Engineer: What surface does this minibinder cover on the human CXXC motif containing zinc binding protein?

Target: MGKIALQLKATLENITNLRPVGEDFRWYLKMKCGNCGEISDKWQYIRLMDSVALKGGRGSASMVQKCKLCARENSIEILSSTIKPYNAEDNENFKTIVEFECRGLEPVDFQPQAGFAAEGVESGTAFSDINLQEKDWTDYDEKAQESVGIYEVTHQFVKC

Starting binder: GLLVLEKEVDGVKFYVVPGREKKPVLAIVIIKNGEPPERLSIQIKRENKNFTEEDAEEIRKKVEEILEENKDKPFSEEVKEKIIEVIEEILARQ

Structure prediction before any mutation:
Amino acid sequence: MGKIALQLKATLENITNLRPVGEDFRWYLKMKCGNCGEISDKWQYIRLMDSVALKGGRGSASMVQKCKLCARENSIEILSSTIKPYNAEDNENFKTIVEFECRGLEPVDFQPQAGFAAEGVESGTAFSDINLQEKDWTDYDEKAQESVGIYEVTHQFVKC
Amino acid sequence: GLLVLEKEVDGVKFYVVPGREKKPVLAIVIIKNGEPPERLSIQIKRENKNFTEEDAEEIRKKVEEILEENKDKPFSEEVKEKIIEVIEEILARQ
Repeated sequence: MGKIALQLKATLENITNLRPVGEDFRWYLKMKCGNCGEISDKWQYIRLMDSVALKGGRGSASMVQKCKLCARENSIEILSSTIKPYNAEDNENFKTIVEFECRGLEPVDFQPQAGFAAEGVESGTAFSDINLQEKDWTDYDEKAQESVGIYEVTHQFVKC
Repeated sequence: GLLVLEKEVDGVKFYVVPGREKKPVLAIVIIKNGEPPERLSIQIKRENKNFTEEDAEEIRKKVEEILEENKDKPFSEEVKEKIIEVIEEILARQ
């Protein structure tokens, strides 16, 4: 059992408060079995809304999955209290945006997709349903009369 | 870098917004007046090639034409699909 942090890094143009929105936000991950090291070939997603209780009063998980190779039953939990925005001051630095409690399912890759929100840094103009699948995004802030953007999105995982 | 191109057609403002320098992304942002205003943002990414000012101007002209032809209609998926289709044709020729 252990915590893994997902850290995001991006170049921001006139944007702040970049964040996942809602309990239905899909965290697309590739998983490794902590027992045998088998890595899934397919992207899977987990969501806060899909929480399930673990037997024996051992809390909850966002996904429970038996390893196809070694048959060990593994789980992973999104730690909702650790979800944090990526702000203008984080620009071009890695920042933790979420932590996972890993009980045998360990994330090894992340694919951002739709469901992000952000605001214009000076204007507060809201931008919703931002899709970062292409690792770049641009838009226009009419209140500020300037372009906005999110570019070169990368990530890393850090044990914590 | 590329400039933001602005145009208005019968109360609908649109912007052709290139990403920052050397980014292969461009947005077409269409804002229809209202409370709240209706907003549509179309993200376009070109493989292995950045958008030029000439590309943006050609896109602006085509989007303006489509909006003129459809100015009496609600902002719809049909209008969005027409805009996307024309832009893809422009990009394919380059």

Analyst: The binder's sheet lies across an acidic and aromatic stretch of the target, from E134 to E142, while one of its loops reaches the target's E13, Y151 and E152. All the structures and effects on binding here come from computation, not measurement.

Engineer: What does Y15K/G19M/V29Y do, across strands 2 and 3 and the loop between them?

Analyst: It is expected to hurt badly, so the start remains the current lead. Binder Y15 lay against target Y140 and hydrogen-bonded to E142, V29 met target D139, and G19 only grazed the surface. The new design cannot be placed reliably, and no single edit can be blamed.

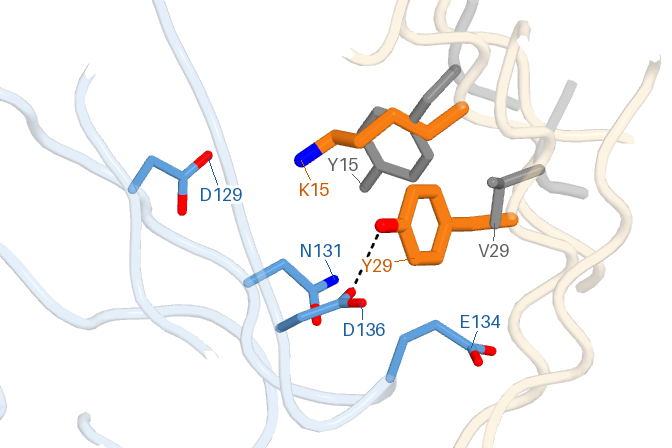
V29Y and Y15K with the old binder overlaid on the new pose, old side chains in gray, new ones in orange, and target D129, N131, E134 and D136 in blue. Only one of the repeated predictions is pictured each time, with dashes for its possible hydrogen bonds; the discussion ignores those that don't recur across predictions.

Engineer: And L3K, in the loop at the binder's N-terminus?

Analyst: It is expected to make little difference and is not kept. Neither side chain holds a steady contact with the target. Elsewhere, binder R20 trades its contacts with target Y151 for a salt bridge to E13.

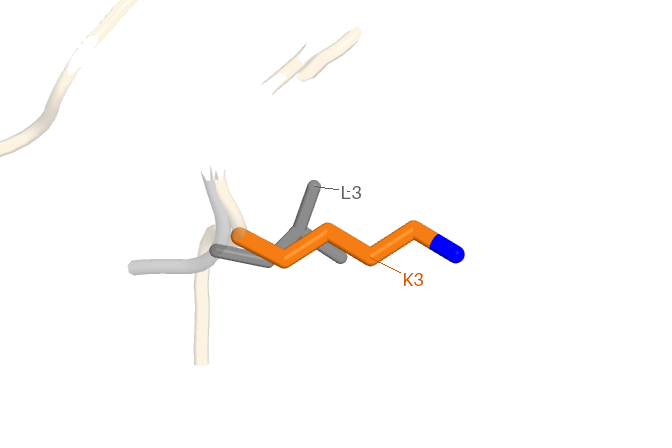
L3K, with no target residue close enough to draw.

Engineer: What about L5K, on strand 1?

Analyst: This is expected to hurt greatly and is dropped. Neither residue steadily touches the target, and the shifts elsewhere offer no clear explanation. Replacing a hydrophobic side chain with a charged one may disturb the binder's own fold.

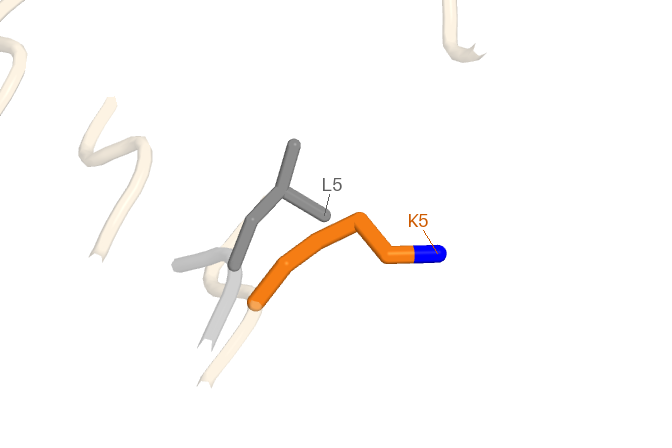
L5K, with no target residue within drawing range.

Engineer: How does Y15R/A27K/S41R fare, on strands 2, 3 and 4?

Analyst: It is expected to hurt severely, so the start stays. Besides Y15, it replaces binder A27, which sat against target T138, and S41, which hydrogen-bonded to target D139. No dependable binding arrangement emerges. Positive charge might seem to suit an acidic surface, but these long side chains may not fit.

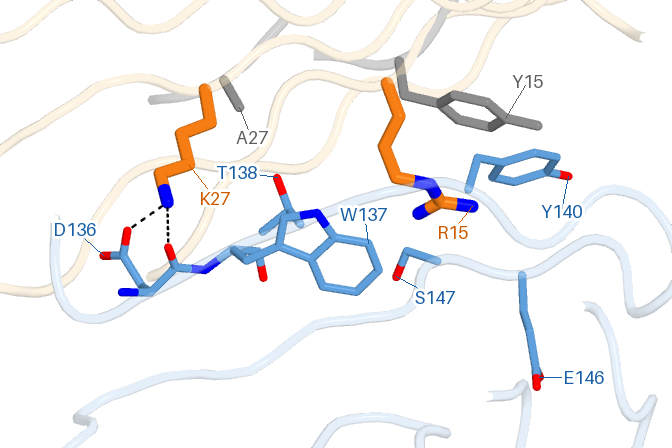
Y15R and A27K, with the old binder overlaid on the new pose, near target D136, W137, T138, Y140, E146 and S147.

Engineer: And P24Y/L26K/K49Y, on strand 3 and in two loops?

Analyst: That design is also expected to hurt badly and is discarded. Binder P24 and L26 only brushed target D136 and T138, respectively, and K49 had no steady contact. The binder's placement becomes uncertain, perhaps because the edits together unsettle its sheet.

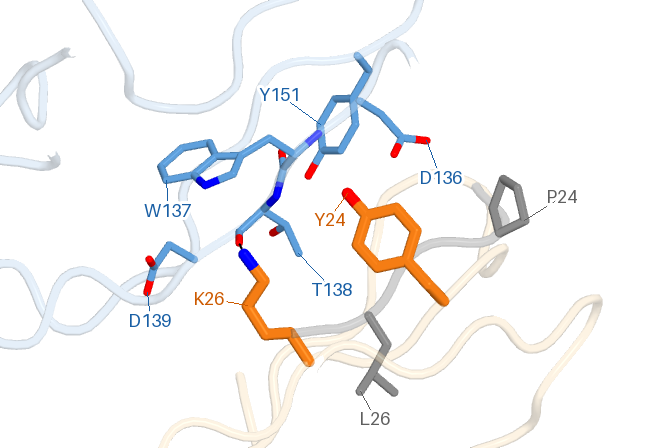
P24Y and L26K beside target D136, W137, T138, D139 and Y151.

Engineer: What happens with Y15L, on strand 2?

Analyst: It is expected to help, and this design becomes the current lead. Leucine gives up the hydrogen bond to target E142 but still rests against Y140. That suggests hydrophobic contact with the ring matters more than the hydrogen bond, though the contacts do not explain why leucine comes out ahead.

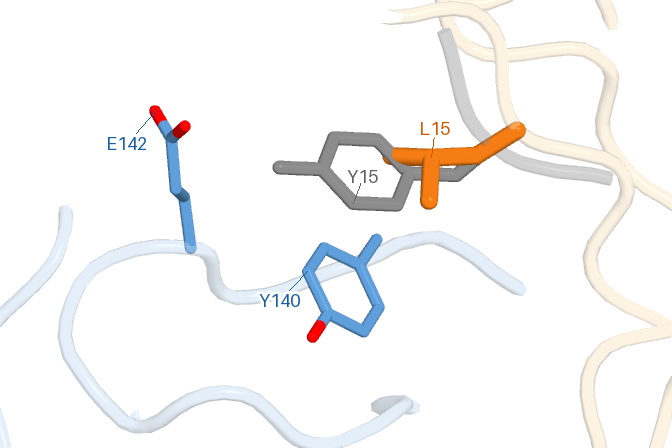
Y15L beside target Y140 and E142.

Engineer: With L15 in place, what does the loop edit E35K do?

Analyst: No real change is expected, and E35 stays. Neither residue engages the target steadily, so the reversed charge is probably too remote to matter.

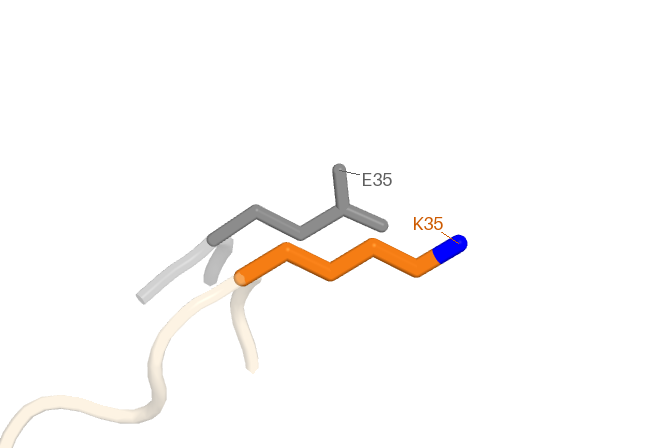
E35K, with no target residue near enough to show.

Engineer: How about Q43F, on strand 4?

Analyst: It is expected to hurt a great deal and is left behind. Binder Q43 lay against target W137 and hydrogen-bonded to the backbone of T138. Phenylalanine's side chain is bulkier and cannot form that bond, which may be why the design finds no convincing position.

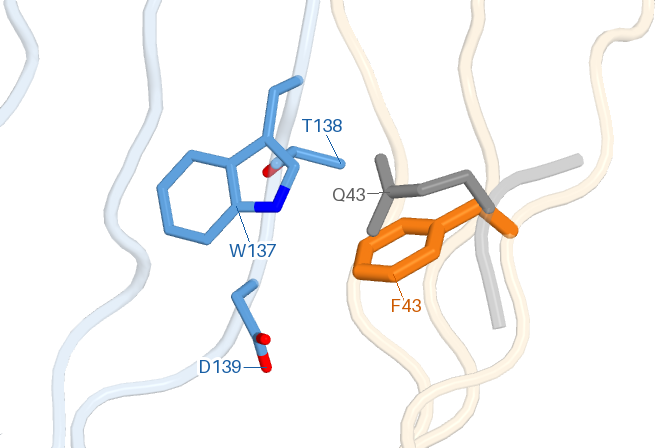
Q43F near target W137, T138 and D139.

Engineer: And V25Y, on strand 3?

Analyst: Tyrosine there is expected to hurt badly, so valine stays. Binder V25 nestled against target D136 and T138, whereas the edited complex is too uncertain to read. A compact, branched side chain suits a strand, and a large ring probably crowds this spot.

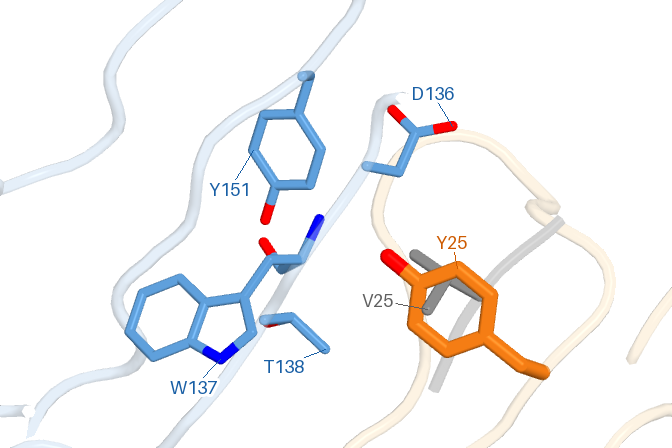
V25Y near target D136, W137, T138 and Y151.

Engineer: Back on strand 2, what about L15K?

Analyst: It is expected to hurt sharply, and the current lead keeps leucine. Lysine still touches target Y140, but binder L3 loses that ring, I31 loses target E142, and Q43 loses target W137, despite new contacts elsewhere. Since tyrosine and leucine both serve here, the likely problem is a charge where the target favors a nonpolar surface.

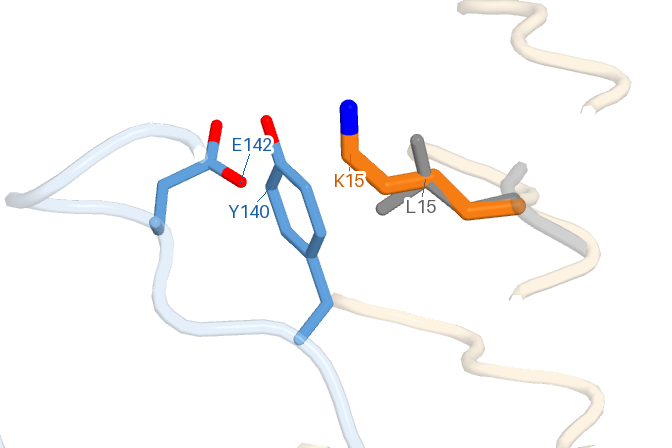
L15K beside target Y140 and E142.

Engineer: What comes of L3K/L15Y/P74F, which restores the tyrosine and alters two loops?

Analyst: Together they are expected to help, and all three enter the current lead. Binder Y15 lies against target Y140 and E142 and regains its hydrogen bond to E142. Binder position 3 lets go of Y140 while V4 picks it up, and V17 gains target D139 and S147. Salt bridges from binder K13 and K45 to target E142 and E134 are lost.

Only P74F separates this design from the earlier, neutral L3K design, which points indirectly to the phenylalanine. It has no steady target contact, so any benefit may come through the binder's own structure.

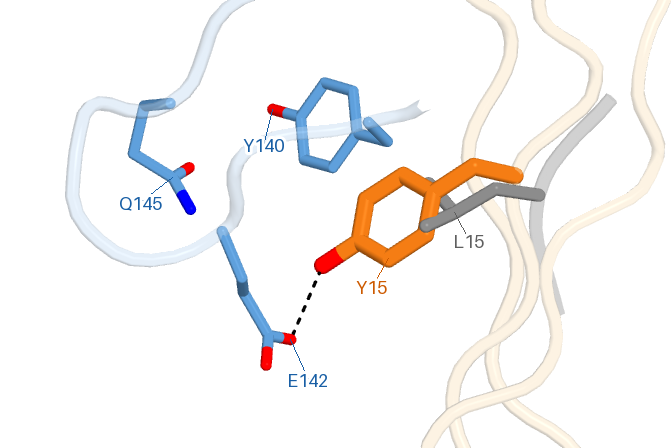
L15Y beside target Y140, E142 and Q145.

Engineer: And P18M/P24G/E35K, on strand 2 and in two loops?

Analyst: The set is expected to be roughly neutral and is not carried forward. The prolines' faint contacts with target T138 and D136 disappear. Binder E21 takes up contact with target Y151 as R20 and K23 stop resting on it, so gains and losses may cancel.

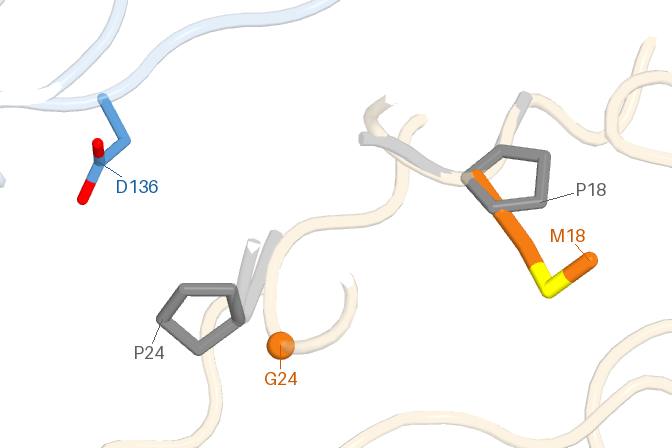
P18M and P24G, shown with target D136.

Engineer: What does Y15K/P18M/E88K do, on strand 2 and helix 2?

Analyst: It is expected to hurt heavily, leaving the current lead unchanged. Binder Y15 held target Y140 and E142, P18 skimmed target T138, and E88 had no steady contact. The new design has no trustworthy placement. Lysine at 15 is the main suspect given its effect alone, although this design cannot separate the edits.

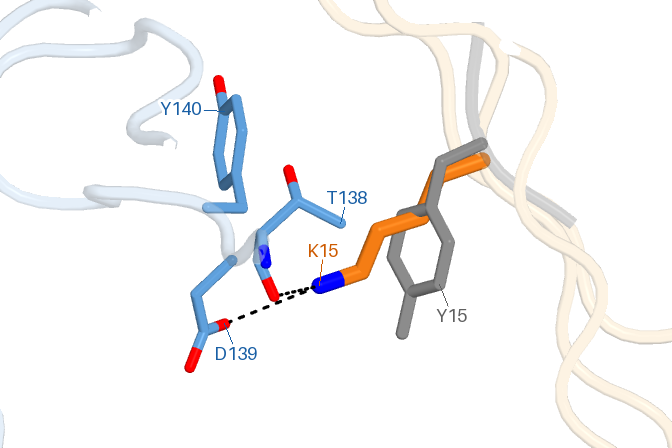
Y15K, with the old binder overlaid on the new pose, near target T138, D139 and Y140.

Engineer: How does S41Y fare, on strand 4?

Analyst: This edit is expected to hurt greatly, so serine stays. Tyrosine still hydrogen-bonds to target D139 and also presses against it. Yet binder Y15, V17 and R20 no longer lean on target E142, S147 and E13, respectively, while K23 gains target D136. The extra bulk seems to shift the whole interface.

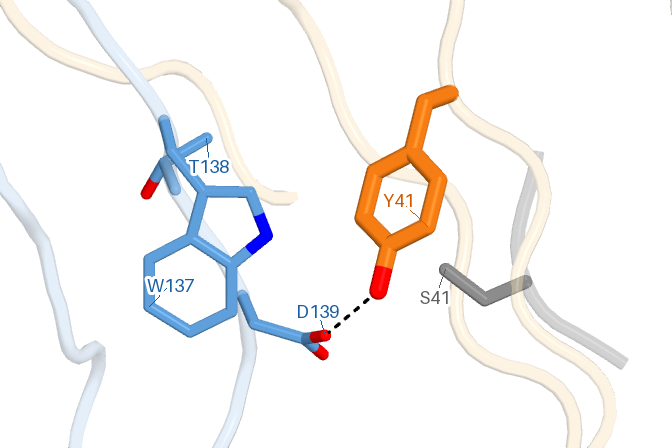
S41Y, with the old binder overlaid on the new pose, near target W137, T138 and D139.

Engineer: And K23H, in the loop before strand 3?

Analyst: It is expected to help slightly and is kept. Like lysine, histidine lies against target Y151 and E152, but a hydrogen bond to E152 replaces the salt bridge. Its less flexible ring may sit a little better against the tyrosine while still offering the glutamate a polar partner.

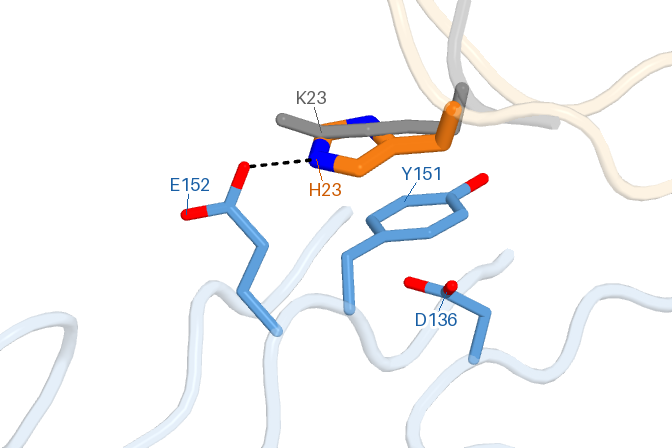
K23H beside target D136, Y151 and E152.

Engineer: Which design is best overall?

Analyst: The one carrying L3K/K23H/P74F, with the original Y15. It is predicted to be far better than the start, with a confidently modelled interface.

Final binder: GLKVLEKEVDGVKFYVVPGREKHPVLAIVIIKNGEPPERLSIQIKRENKNFTEEDAEEIRKKVEEILEENKDKFFSEEVKEKIIEVIEEILARQ

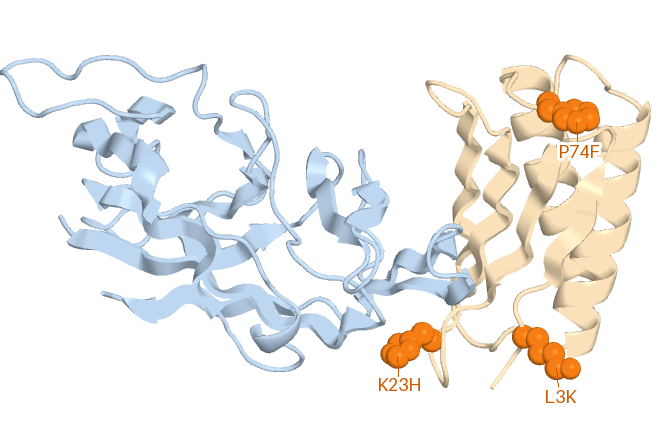
The whole final complex, with the target pale blue, the binder pale orange and side chains that differ from the start as orange spheres.

Engineer: So what does this target want from a binder?

Analyst: The predictions favor a close-fitting sheet over target residues 136 to 142. Binder position 15 needs an uncharged side chain with hydrophobic surface, such as leucine or tyrosine, against target Y140. The middle favors small residues, with valine at 25 against target T138 and serine at 41 bonding to target D139. Glutamine at 43 supplies a hydrogen bond to the target's backbone, and histidine at 23 is mildly preferred beside target Y151 and E152.

Binder V4, V17, A27, V29 and I31 add nonpolar contact, while R20, R39 and K45 add hydrogen bonds or salt bridges, though no design tests these individually.

The predictions argue against aromatic bulk at 25, 41 or 43, lysine at 5 or 15, and loading the sheet with long, positive side chains simply because the target surface is acidic.